Fitting an antibody Fv to a Streptomyces carrier domain

The site on this target, a carrier domain-containing protein from Streptomyces, mixes acidic side chains with exposed hydrophobic ones across several helices and loops. The chemical problem is that the two lie close together: covering nonpolar surface is generally favorable, while taking water away from a charged group has a cost.

Target sequence, possibly one domain of the protein: MTTPDPELLAVVRRHLPELTEDTEITEDSPLAELGLDSMRAVDVLFDIEDTFGVSLPDAALRPDTFNSLGGLRAALEQARVSA

Starting antibody Fv: VH: EVQLVQSGAEVKKPGASVKVSCKASGYNIADALHYWVRQAPGQGLEWIGEILPKFGYTNFNEKFKSRATLTVDTSTSTAYLELSSLRSEDTAVYYCARRSPKMYWGQGTLVTVSS VL: DIQMTQSPSSLSASVGDRVTITCKASQNIYSSLAWFQQKPGKAPKGLIRSADTLYSGVPSRFSGSGSGTDFTLTISSLQPEDFATYYCQQRAKGPHTFGQGTKVEIK

Modelled complex:
């Protein structure tokens, strides 16, 4: 289990404004239960592209990518190694 | 290369509908977030709505929700905005755009609504 | 909906001037703000994303700052090609509203 990337966590948190700073989000936290509905998830996905300067692969544009921070991190890592 | 090429200018009467097309090349249109923006003459930019077909996702500015439809035809790689019940204040240049990380914009489509 | 208010609505400036444009959001948008440049008859062009990050190919005389509700676009030394209208857009919550624009004119 990896410690969440602080920059990725910040992107996710800014789309979950109801959460307090004290709410812990781990790699496996179920983001839907924390308020990440499909509209917010689309915003997060493309905010990741903006923030990290990457194009996410077509495979990452799936609903299960934003079930957790781990899914988002995996998609980001794949985008970084793809040409 | 990513390109967005829009349909030509249209003249419509009040009460009619218009369907603006935006043909995409250089990527799979179903996998990208597209949004539509308009600009009335001498006015600022107004966001209309967005579509991501793979997620079955659309979202609209409430102002347009009852009159606007966004669709994508993957077989022709073309996104569409349809706006119904046109009024003179709908006269504007309509743009499609592909969101980030490089913003791609269509060239714009002038829709003129006059009696 | 999140309202975006730009100021000023227009300004006149000379080549070489430092130009500052502000954008205020009606609620916290964190750093989810983009800036666009538009010249007459042309589609908008992206300048800045995430409040302070330049899009590729944008000259370094453009910079952005701010977070929360108050944001600033700065052009450190205005060039002839910078006379245009500038828009902010929030990307925190749909609908992703634009400011009303700031027209930068030659003095």
């Amino acid at each position: 289990m990896t410690t969440p990337d602080p920059e990725l966590l910040a992107v996710v948190r800014r789309h979950l404004p109801e959460l307090t700073e004290d709410t812990e989000i781990t790699e496996d936290s179920p983001l839907a239960e924390l308020g990440l509905d499909s509209m917010r998830a689309v915003d997060v996905l493309f905010d990741i592209e903006d923030t990290f300067g990457v194009s996410l692969p077509d495979a990452a544009l799936r609903p299960d990518t934003f079930n957790s921070l781990g899914g988002l991190r995996a998609a980001l890592e794949q985008a970084r190694v793809s040409a | 290369e990513v390109q967005l090429v829009q349909s030509g200018a249209e003249v419509k009467k009040p009460g009619a509908s218009v369907k603006v097309s935006c043909k995409a090349s250089g990527y799979n249109i179903a996998d990208a977030l597209h949004y539509w923006v308009r600009q009335a003459p001498g006015q600022g930019l107004e966001w209309i709505g967005e579509i991501l077909p793979k997620f079955g996702y659309t979202n609209f500015n409430e102002k347009f929700k009852s009159r606007a439809t966004l669709t994508v035809d993957t077989s022709t790689s073309t996104a569409y905005l349809e706006l119904s019940s046109l009024r003179s204040e709908d006269t504007a240049v309509y743009y499609c755009a592909r969101r980030s990380p490089k913003m791609y914009w269509g060239q714009g489509t002038l829709v003129t609504v006059s009696s | 909906d999140i309202q975006m208010t730009q100021s000023p609505s227009s300004l006149s400036a000379s080549v070489g001037d430092r130009v500052t444009i502000t954008c205020k959001a009606s609620q916290n948008i964190y750093s989810s703000l983009a800036w666009f440049q538009q010249k007459p008859g042309k589609a908008p062009k992206g300048l800045i994303r995430s409040a302070d990050t330049l899009y590729s190919g944008v000259p370094s005389r453009f910079s952005g700052s701010g977070s929360g509700t108050d944001f600033t676009l700065t052009i450190s030394s205005l060039q002839p090609e910078d006379f245009a209208t500038y828009y902010c857009q929030q990307r925190a919550k749909g609908p992703h509203t634009f400011g009303q624009g700031t027209k930068v004119e030659i003095k």

Residues are numbered sequentially along each chain, not by an antibody scheme. Nothing here is measured; all structures and effects on binding are computed. Each trial mutates the reference, meaning the best design so far, and is compared with it.

Trial 1. Heavy-chain Ser100→Tyr replaces a small CDR-H3 residue that hydrogen-bonds to target Asp50. With this mutation, the binder's predicted hold on the target loosens sharply. No reliable pose emerges, so new contacts cannot be read. Tyrosine keeps a hydroxyl but carries it much farther out, on a ring that may not fit here.

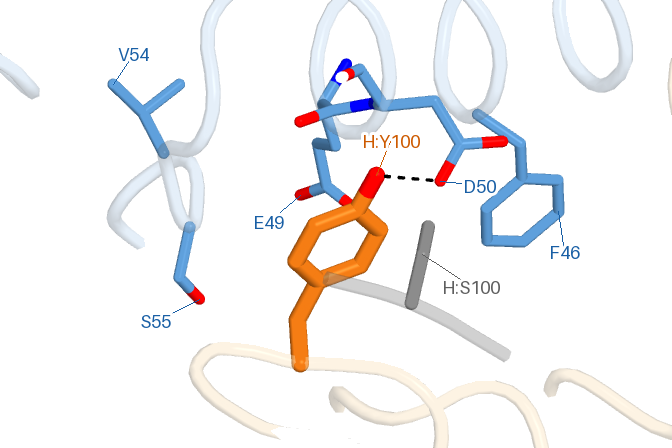
Heavy-chain Ser100→Tyr near target Glu49 and Asp50, with the old side chain gray, the new one orange and target residues blue. Here and below, any dashes link polar atoms that lie close in one sampled model; the text counts only contacts that most of the models share.

Trial 2. Light-chain Ser32→Arg changes a CDR-L1 residue that only grazes target Arg14 and Asp47. With arginine in place, the target is predicted to be engaged better than by the reference, and the mutation is carried forward. Arg32 lies against target Asp47 and Asp50 and forms a salt bridge with the latter, while heavy-chain Phe55 loses contact with target Arg62. The long cationic side chain likely reaches carboxylates that serine cannot.

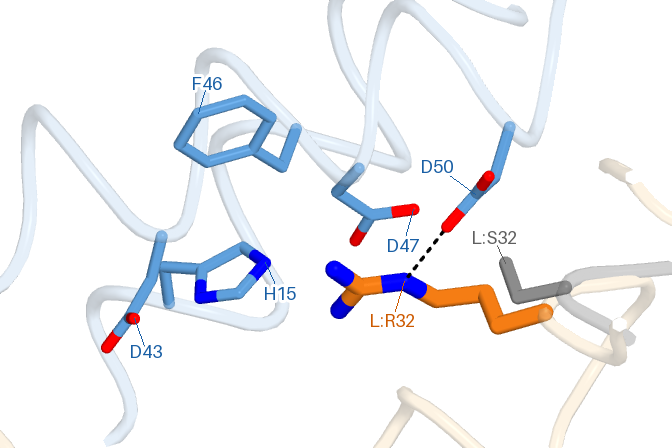
Light-chain Ser32→Arg near target Asp47 and Asp50, with the old binder laid onto the new pose.

Trial 3. Heavy-chain Phe55→Tyr adds a hydroxyl to a CDR-H2 ring resting on target Val42, Leu61 and Phe66. My read is a large predicted loss in affinity. The complex is too uncertain to assign contacts. Plausibly, this nonpolar patch offers the hydroxyl neither room nor a hydrogen-bonding partner.

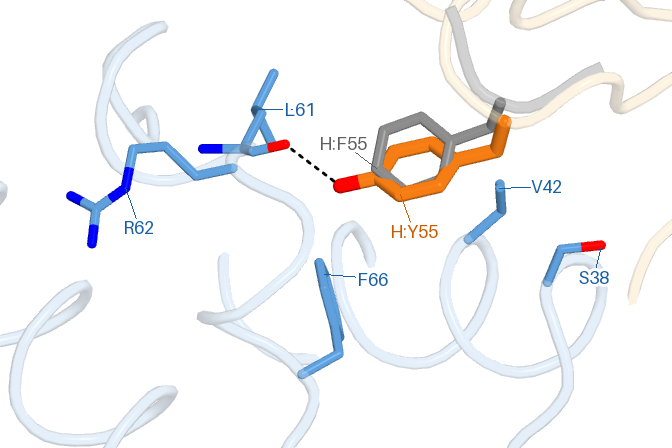
Heavy-chain Phe55→Tyr among target Val42, Leu61 and Phe66.

Trial 4. Light-chain Arg91→Tyr alters a CDR-L3 residue that pairs with target Asp50 in the starting design but only brushes it in the reference. The modelled effect is to weaken binding greatly, leaving no dependable pose. So faint a contact does not explain the loss, though removing positive charge near an acidic surface may contribute.

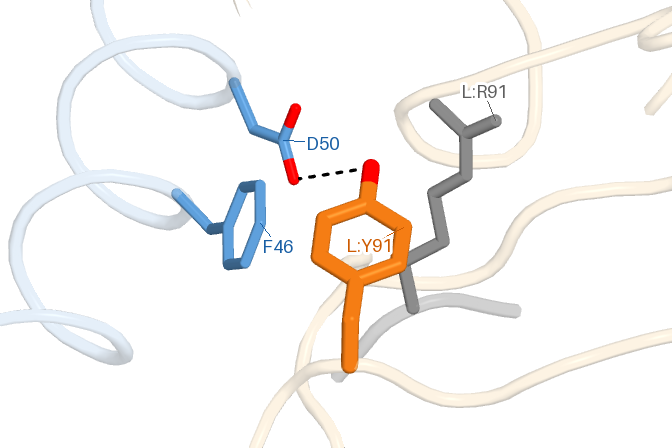
Light-chain Arg91→Tyr beside target Phe46 and Asp50.

Trial 5. Heavy-chain Arg99→Tyr replaces a CDR-H3 side chain that lies on target Phe46 and forms a salt bridge with target Asp50. Adding this mutation is expected to make binding far weaker. The variant cannot be placed with confidence. Arginine probably serves both chemistries of the site, whereas tyrosine could cover a ring but cannot supply the charge.

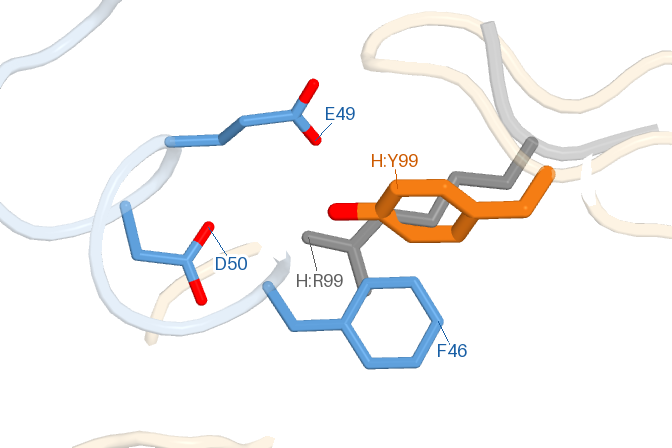
Heavy-chain Arg99→Tyr near target Phe46, Glu49 and Asp50.

Trial 6. Light-chain Arg32→Leu exchanges the residue that contacts target Asp47 and bridges to target Asp50. With leucine, the computed hold on the target loosens. Leu32 touches only target Asp47, the pose shifts, and light-chain Arg49 and Ser50 lose contacts with the target's Val54 backbone and Asp50, respectively. Nonpolar bulk appears to be no substitute for the ion pair.

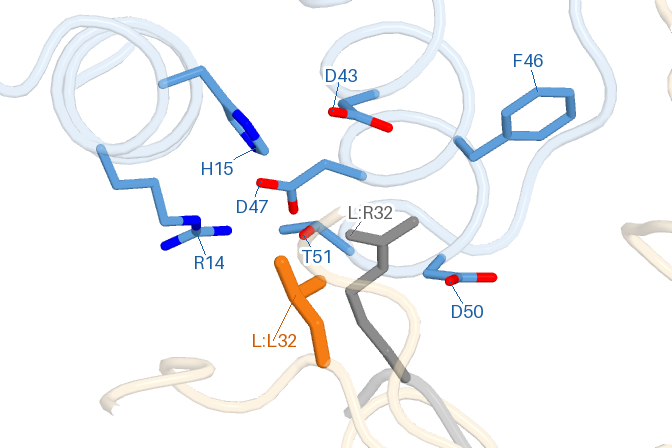
Light-chain Arg32→Leu facing target Asp47 and Asp50.

Trial 7. Heavy-chain Leu33→Ile moves the branch point of a CDR-H1 side chain touching target Phe46. With isoleucine in place, predicted engagement is worse than in the reference. The contact survives, but heavy-chain Glu50 comes close to the like-charged target Asp43, and light-chain Arg49 loses its hydrogen bond to the target's Val54 backbone. The cost may therefore be indirect.

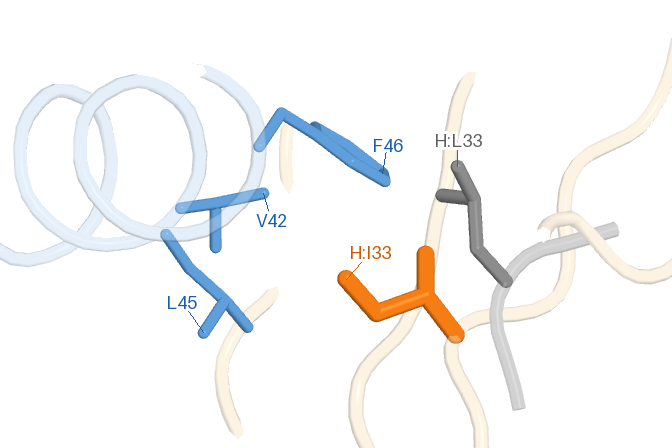
Heavy-chain Leu33→Ile near target Val42, Leu45 and Phe46.

Trial 8. Heavy-chain Lys54→Tyr changes a CDR-H2 residue in marginal contact with target Asp58 and Leu61. I read this as a predicted loss in affinity. In a shifted pose, Tyr54 meets target Arg62, which also pairs with heavy-chain Asp31. Heavy-chain Phe55 picks up target Ser38 and Ala41, but both it and heavy-chain Leu52 leave target Val42. The lost hydrophobic packing may outweigh the additions.

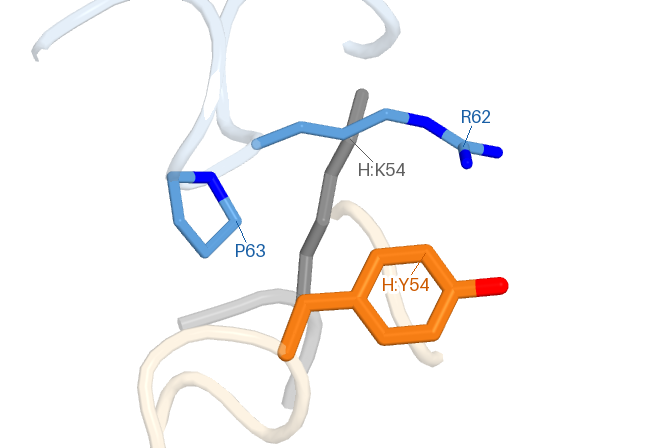
Heavy-chain Lys54→Tyr near target Arg62 and Pro63, with the old binder overlaid on the new pose.

Trial 9. Heavy-chain Tyr57→Lys replaces a CDR-H2 ring lying against target Met39 and Val42. Its predicted effect is to weaken binding. The pose moves, Lys57 contacts target Ser38 instead, and light-chain Arg32 approaches the like-charged target Arg14. Although some contacts form elsewhere, heavy-chain Phe55 also leaves target Val42, suggesting that a flexible cation supports this nonpolar patch poorly.

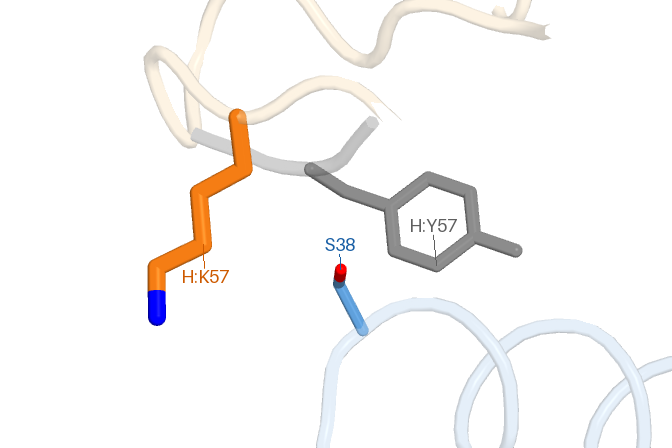
Heavy-chain Tyr57→Lys beside target Ser38, with the old binder overlaid on the new pose.

Trial 10. Heavy-chain Pro101→Tyr enlarges a CDR-H3 residue that touches target Ser55. Adding it is expected to make little difference to binding, and the reference stands. Tyr101 touches the same serine, so the ring apparently finds nothing further to engage.

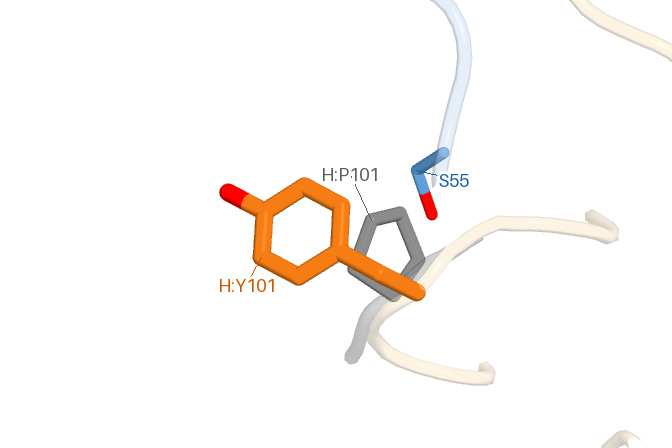
Heavy-chain Pro101→Tyr next to target Ser55.

Trial 11. Heavy-chain Leu33→Asn puts an amide where leucine meets target Phe46. With asparagine, the predicted hold is essentially unchanged, and leucine stays. Asn33 keeps that contact. Among other changes, heavy-chain Lys54 gains a salt bridge to target Asp58 while heavy-chain Leu52 leaves target Val42, and these may cancel. Taken with isoleucine, this suggests that shape matters more here than hydrophobicity.

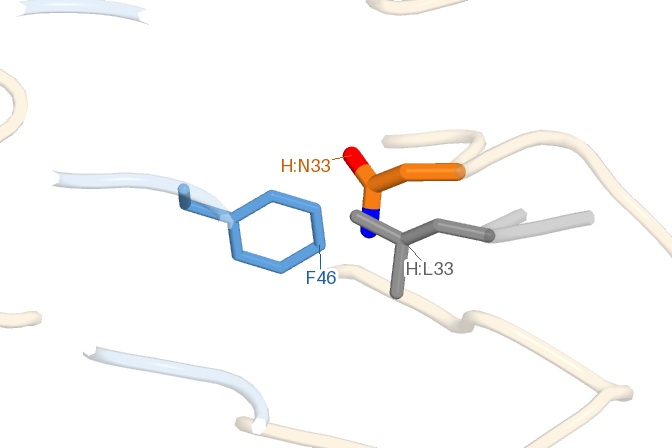
Heavy-chain Leu33→Asn beside target Phe46.

Trial 12. Heavy-chain Tyr57→Arg substitutes for the ring on target Met39 and Val42. With arginine in place, modelled engagement is far worse than in the reference. There is no trustworthy pose to inspect. As with lysine, a cation seems ill suited to these nonpolar neighbors, even with target Asp43 nearby.

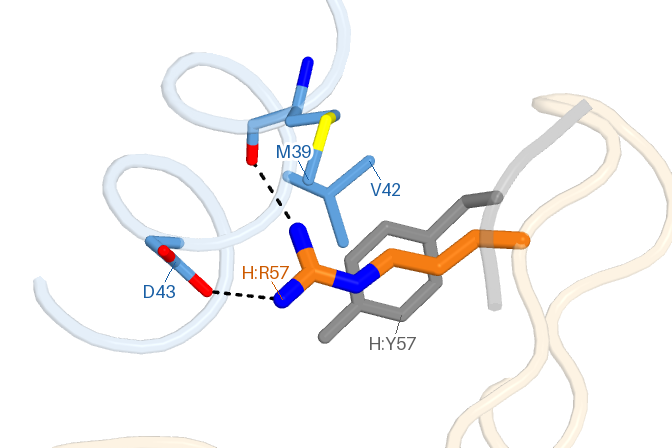
Heavy-chain Tyr57→Arg near target Met39, Val42 and Asp43.

Trial 13. Light-chain Tyr30→Trp widens a CDR-L1 ring that leans on target Arg14. My read is no real difference in predicted affinity, so tyrosine remains. Trp30 makes the same contact, and either aromatic face presumably serves.

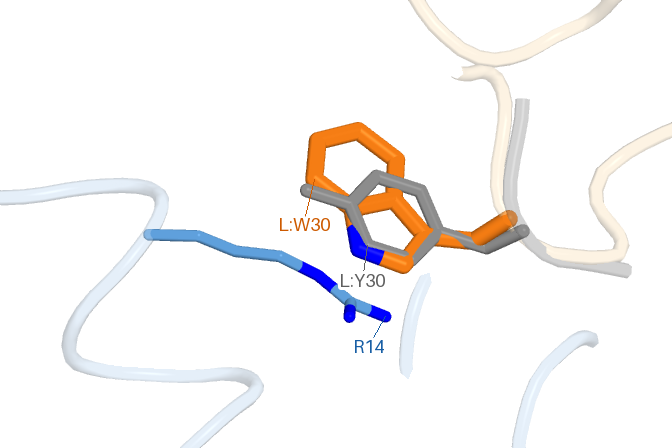
Light-chain Tyr30→Trp beside target Arg14.

Trial 14. Heavy-chain Leu52→Phe changes a CDR-H2 residue that contacts target Val42 in the reference. Its computed effect is to strengthen binding, and this variant becomes the reference. Phe52 spans target Val42 and Phe46, heavy-chain Lys54 reaches target Arg62, and heavy-chain Phe55 adds target Arg62 and Pro63. Heavy-chain Asp31 also no longer sits close to target Asp58. Broader packing and less repulsion may both help.

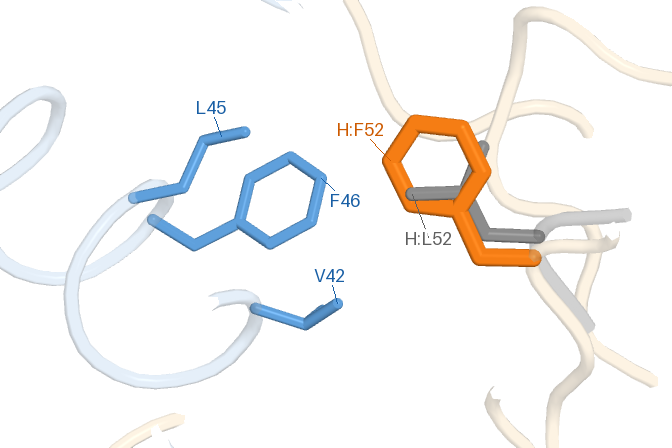
Heavy-chain Leu52→Phe among target Val42, Leu45 and Phe46.

Trial 15. Heavy-chain Phe55→Leu replaces a ring now contacting target Val42, Leu45, Leu61, Arg62, Pro63 and Phe66. Adding this mutation is predicted to make binding much weaker. Leu55 retains only target Leu45 and Leu61, and heavy-chain Phe52 and Lys54 lose contacts too. Together with the tyrosine result, this suggests a need for a full, wholly nonpolar ring.

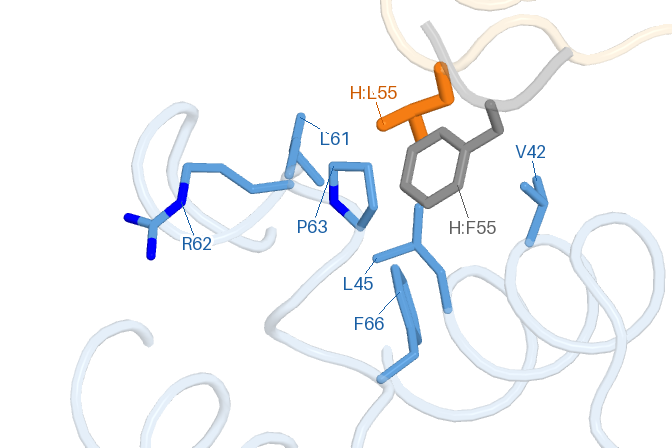
Heavy-chain Phe55→Leu among target Leu45, Leu61, Pro63 and Phe66.

Trial 16. Light-chain Ser50→Asn alters a CDR-L2 residue that hydrogen-bonds to both the backbone and side chain of target Asp50. With asparagine, the modelled hold loosens. Asn50 still touches the aspartate but makes neither bond, although light-chain Arg49 gains one to its backbone. The short hydroxyl probably has a geometry that the longer amide cannot reproduce.

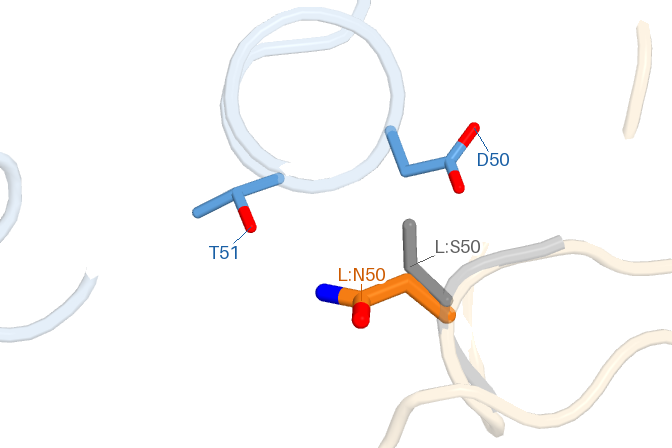
Light-chain Ser50→Asn near target Asp50 and Thr51, with the old binder overlaid on the new pose.

Trial 17. Light-chain Arg32→Tyr puts a ring where arginine touches target Asp47 and pairs with target Asp50. With tyrosine in place, predicted engagement is far worse than in the reference. No credible pose results. As with leucine, lost charge is a likely cause, and the rigid ring may add crowding.

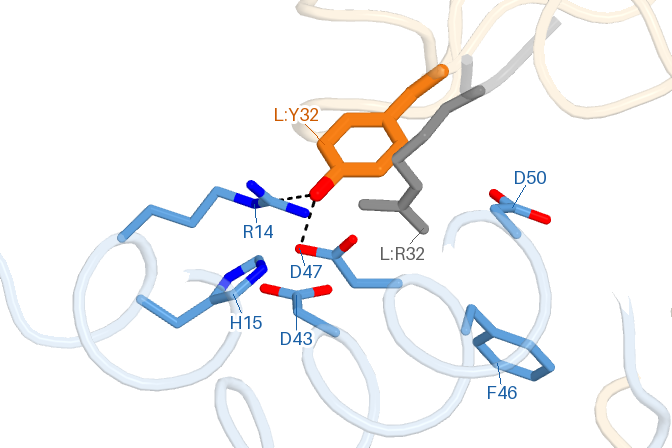
Light-chain Arg32→Tyr near target Phe46, Asp47 and Asp50.

Trial 18. Heavy-chain Tyr57→Phe removes the hydroxyl from the ring on target Met39 and Val42. I read this as a predicted gain in affinity, and the mutation is kept. The pose shifts, seating Phe57 against target Ser38, Ala41, Val42 and Phe66, while heavy-chain Phe52 leaves target Val42 and Phe46 for Leu61. Without its hydroxyl, the ring can plausibly settle farther into the hydrophobic patch.

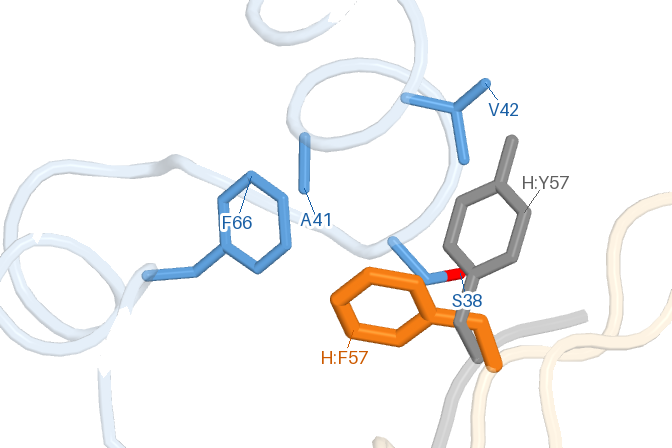
Heavy-chain Tyr57→Phe among target Ser38, Ala41, Val42 and Phe66, with the old binder overlaid on the new pose.

The best design combines light-chain Ser32→Arg with heavy-chain Leu52→Phe/Tyr57→Phe. It is predicted to bind far better than the starting design, with a confidently modelled interface.

Final sequence: VH: EVQLVQSGAEVKKPGASVKVSCKASGYNIADALHYWVRQAPGQGLEWIGEIFPKFGFTNFNEKFKSRATLTVDTSTSTAYLELSSLRSEDTAVYYCARRSPKMYWGQGTLVTVSS VL: DIQMTQSPSSLSASVGDRVTITCKASQNIYSRLAWFQQKPGKAPKGLIRSADTLYSGVPSRFSGSGSGTDFTLTISSLQPEDFATYYCQQRAKGPHTFGQGTKVEIK

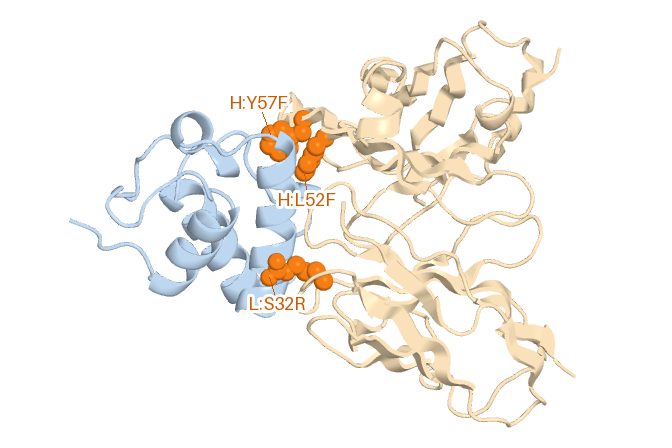
The whole final complex, with the target pale blue, the binder pale orange and side chains that differ from the start as orange spheres.

On the target's hydrophobic patch, the predictions favor three phenylalanines in CDR-H2. In the final model, heavy-chain Phe52 covers target Asp58 and Leu61, heavy-chain Phe55 lies along target Leu61 to Pro63 and reaches Thr65 and Phe66, and heavy-chain Phe57 sits by target Ala41, Val42 and Phe66. Tyrosine and leucine are strongly disfavored at heavy-chain position 55, and cations fare poorly at 57. Between the rings, heavy-chain Lys54 hydrogen-bonds to the target backbone and is preferred to tyrosine.

On the acidic surface, the predictions favor arginine. Light-chain Arg32 ends up bridging to target Asp47 and Asp50, and heavy-chain Arg99 to target Glu49 and Asp58. Both also lie against target Phe46, as does light-chain Arg91, and tyrosine at any of the three brings a large predicted loss. Light-chain His96 and heavy-chain Asn59 add hydrogen bonds to target Asp43 and Ser38, respectively, though neither is tested by mutation.

The predictions also favor keeping serine at heavy-chain 100 and light-chain 50 and avoiding isoleucine at heavy-chain 33, although those comparisons precede the last shift in pose. Larger rings at heavy-chain 101 and light-chain 30 offer no predicted benefit. Overall, the favored binder presents plain aromatic rings to the nonpolar patch and long cationic side chains to the carboxylates around target Phe46.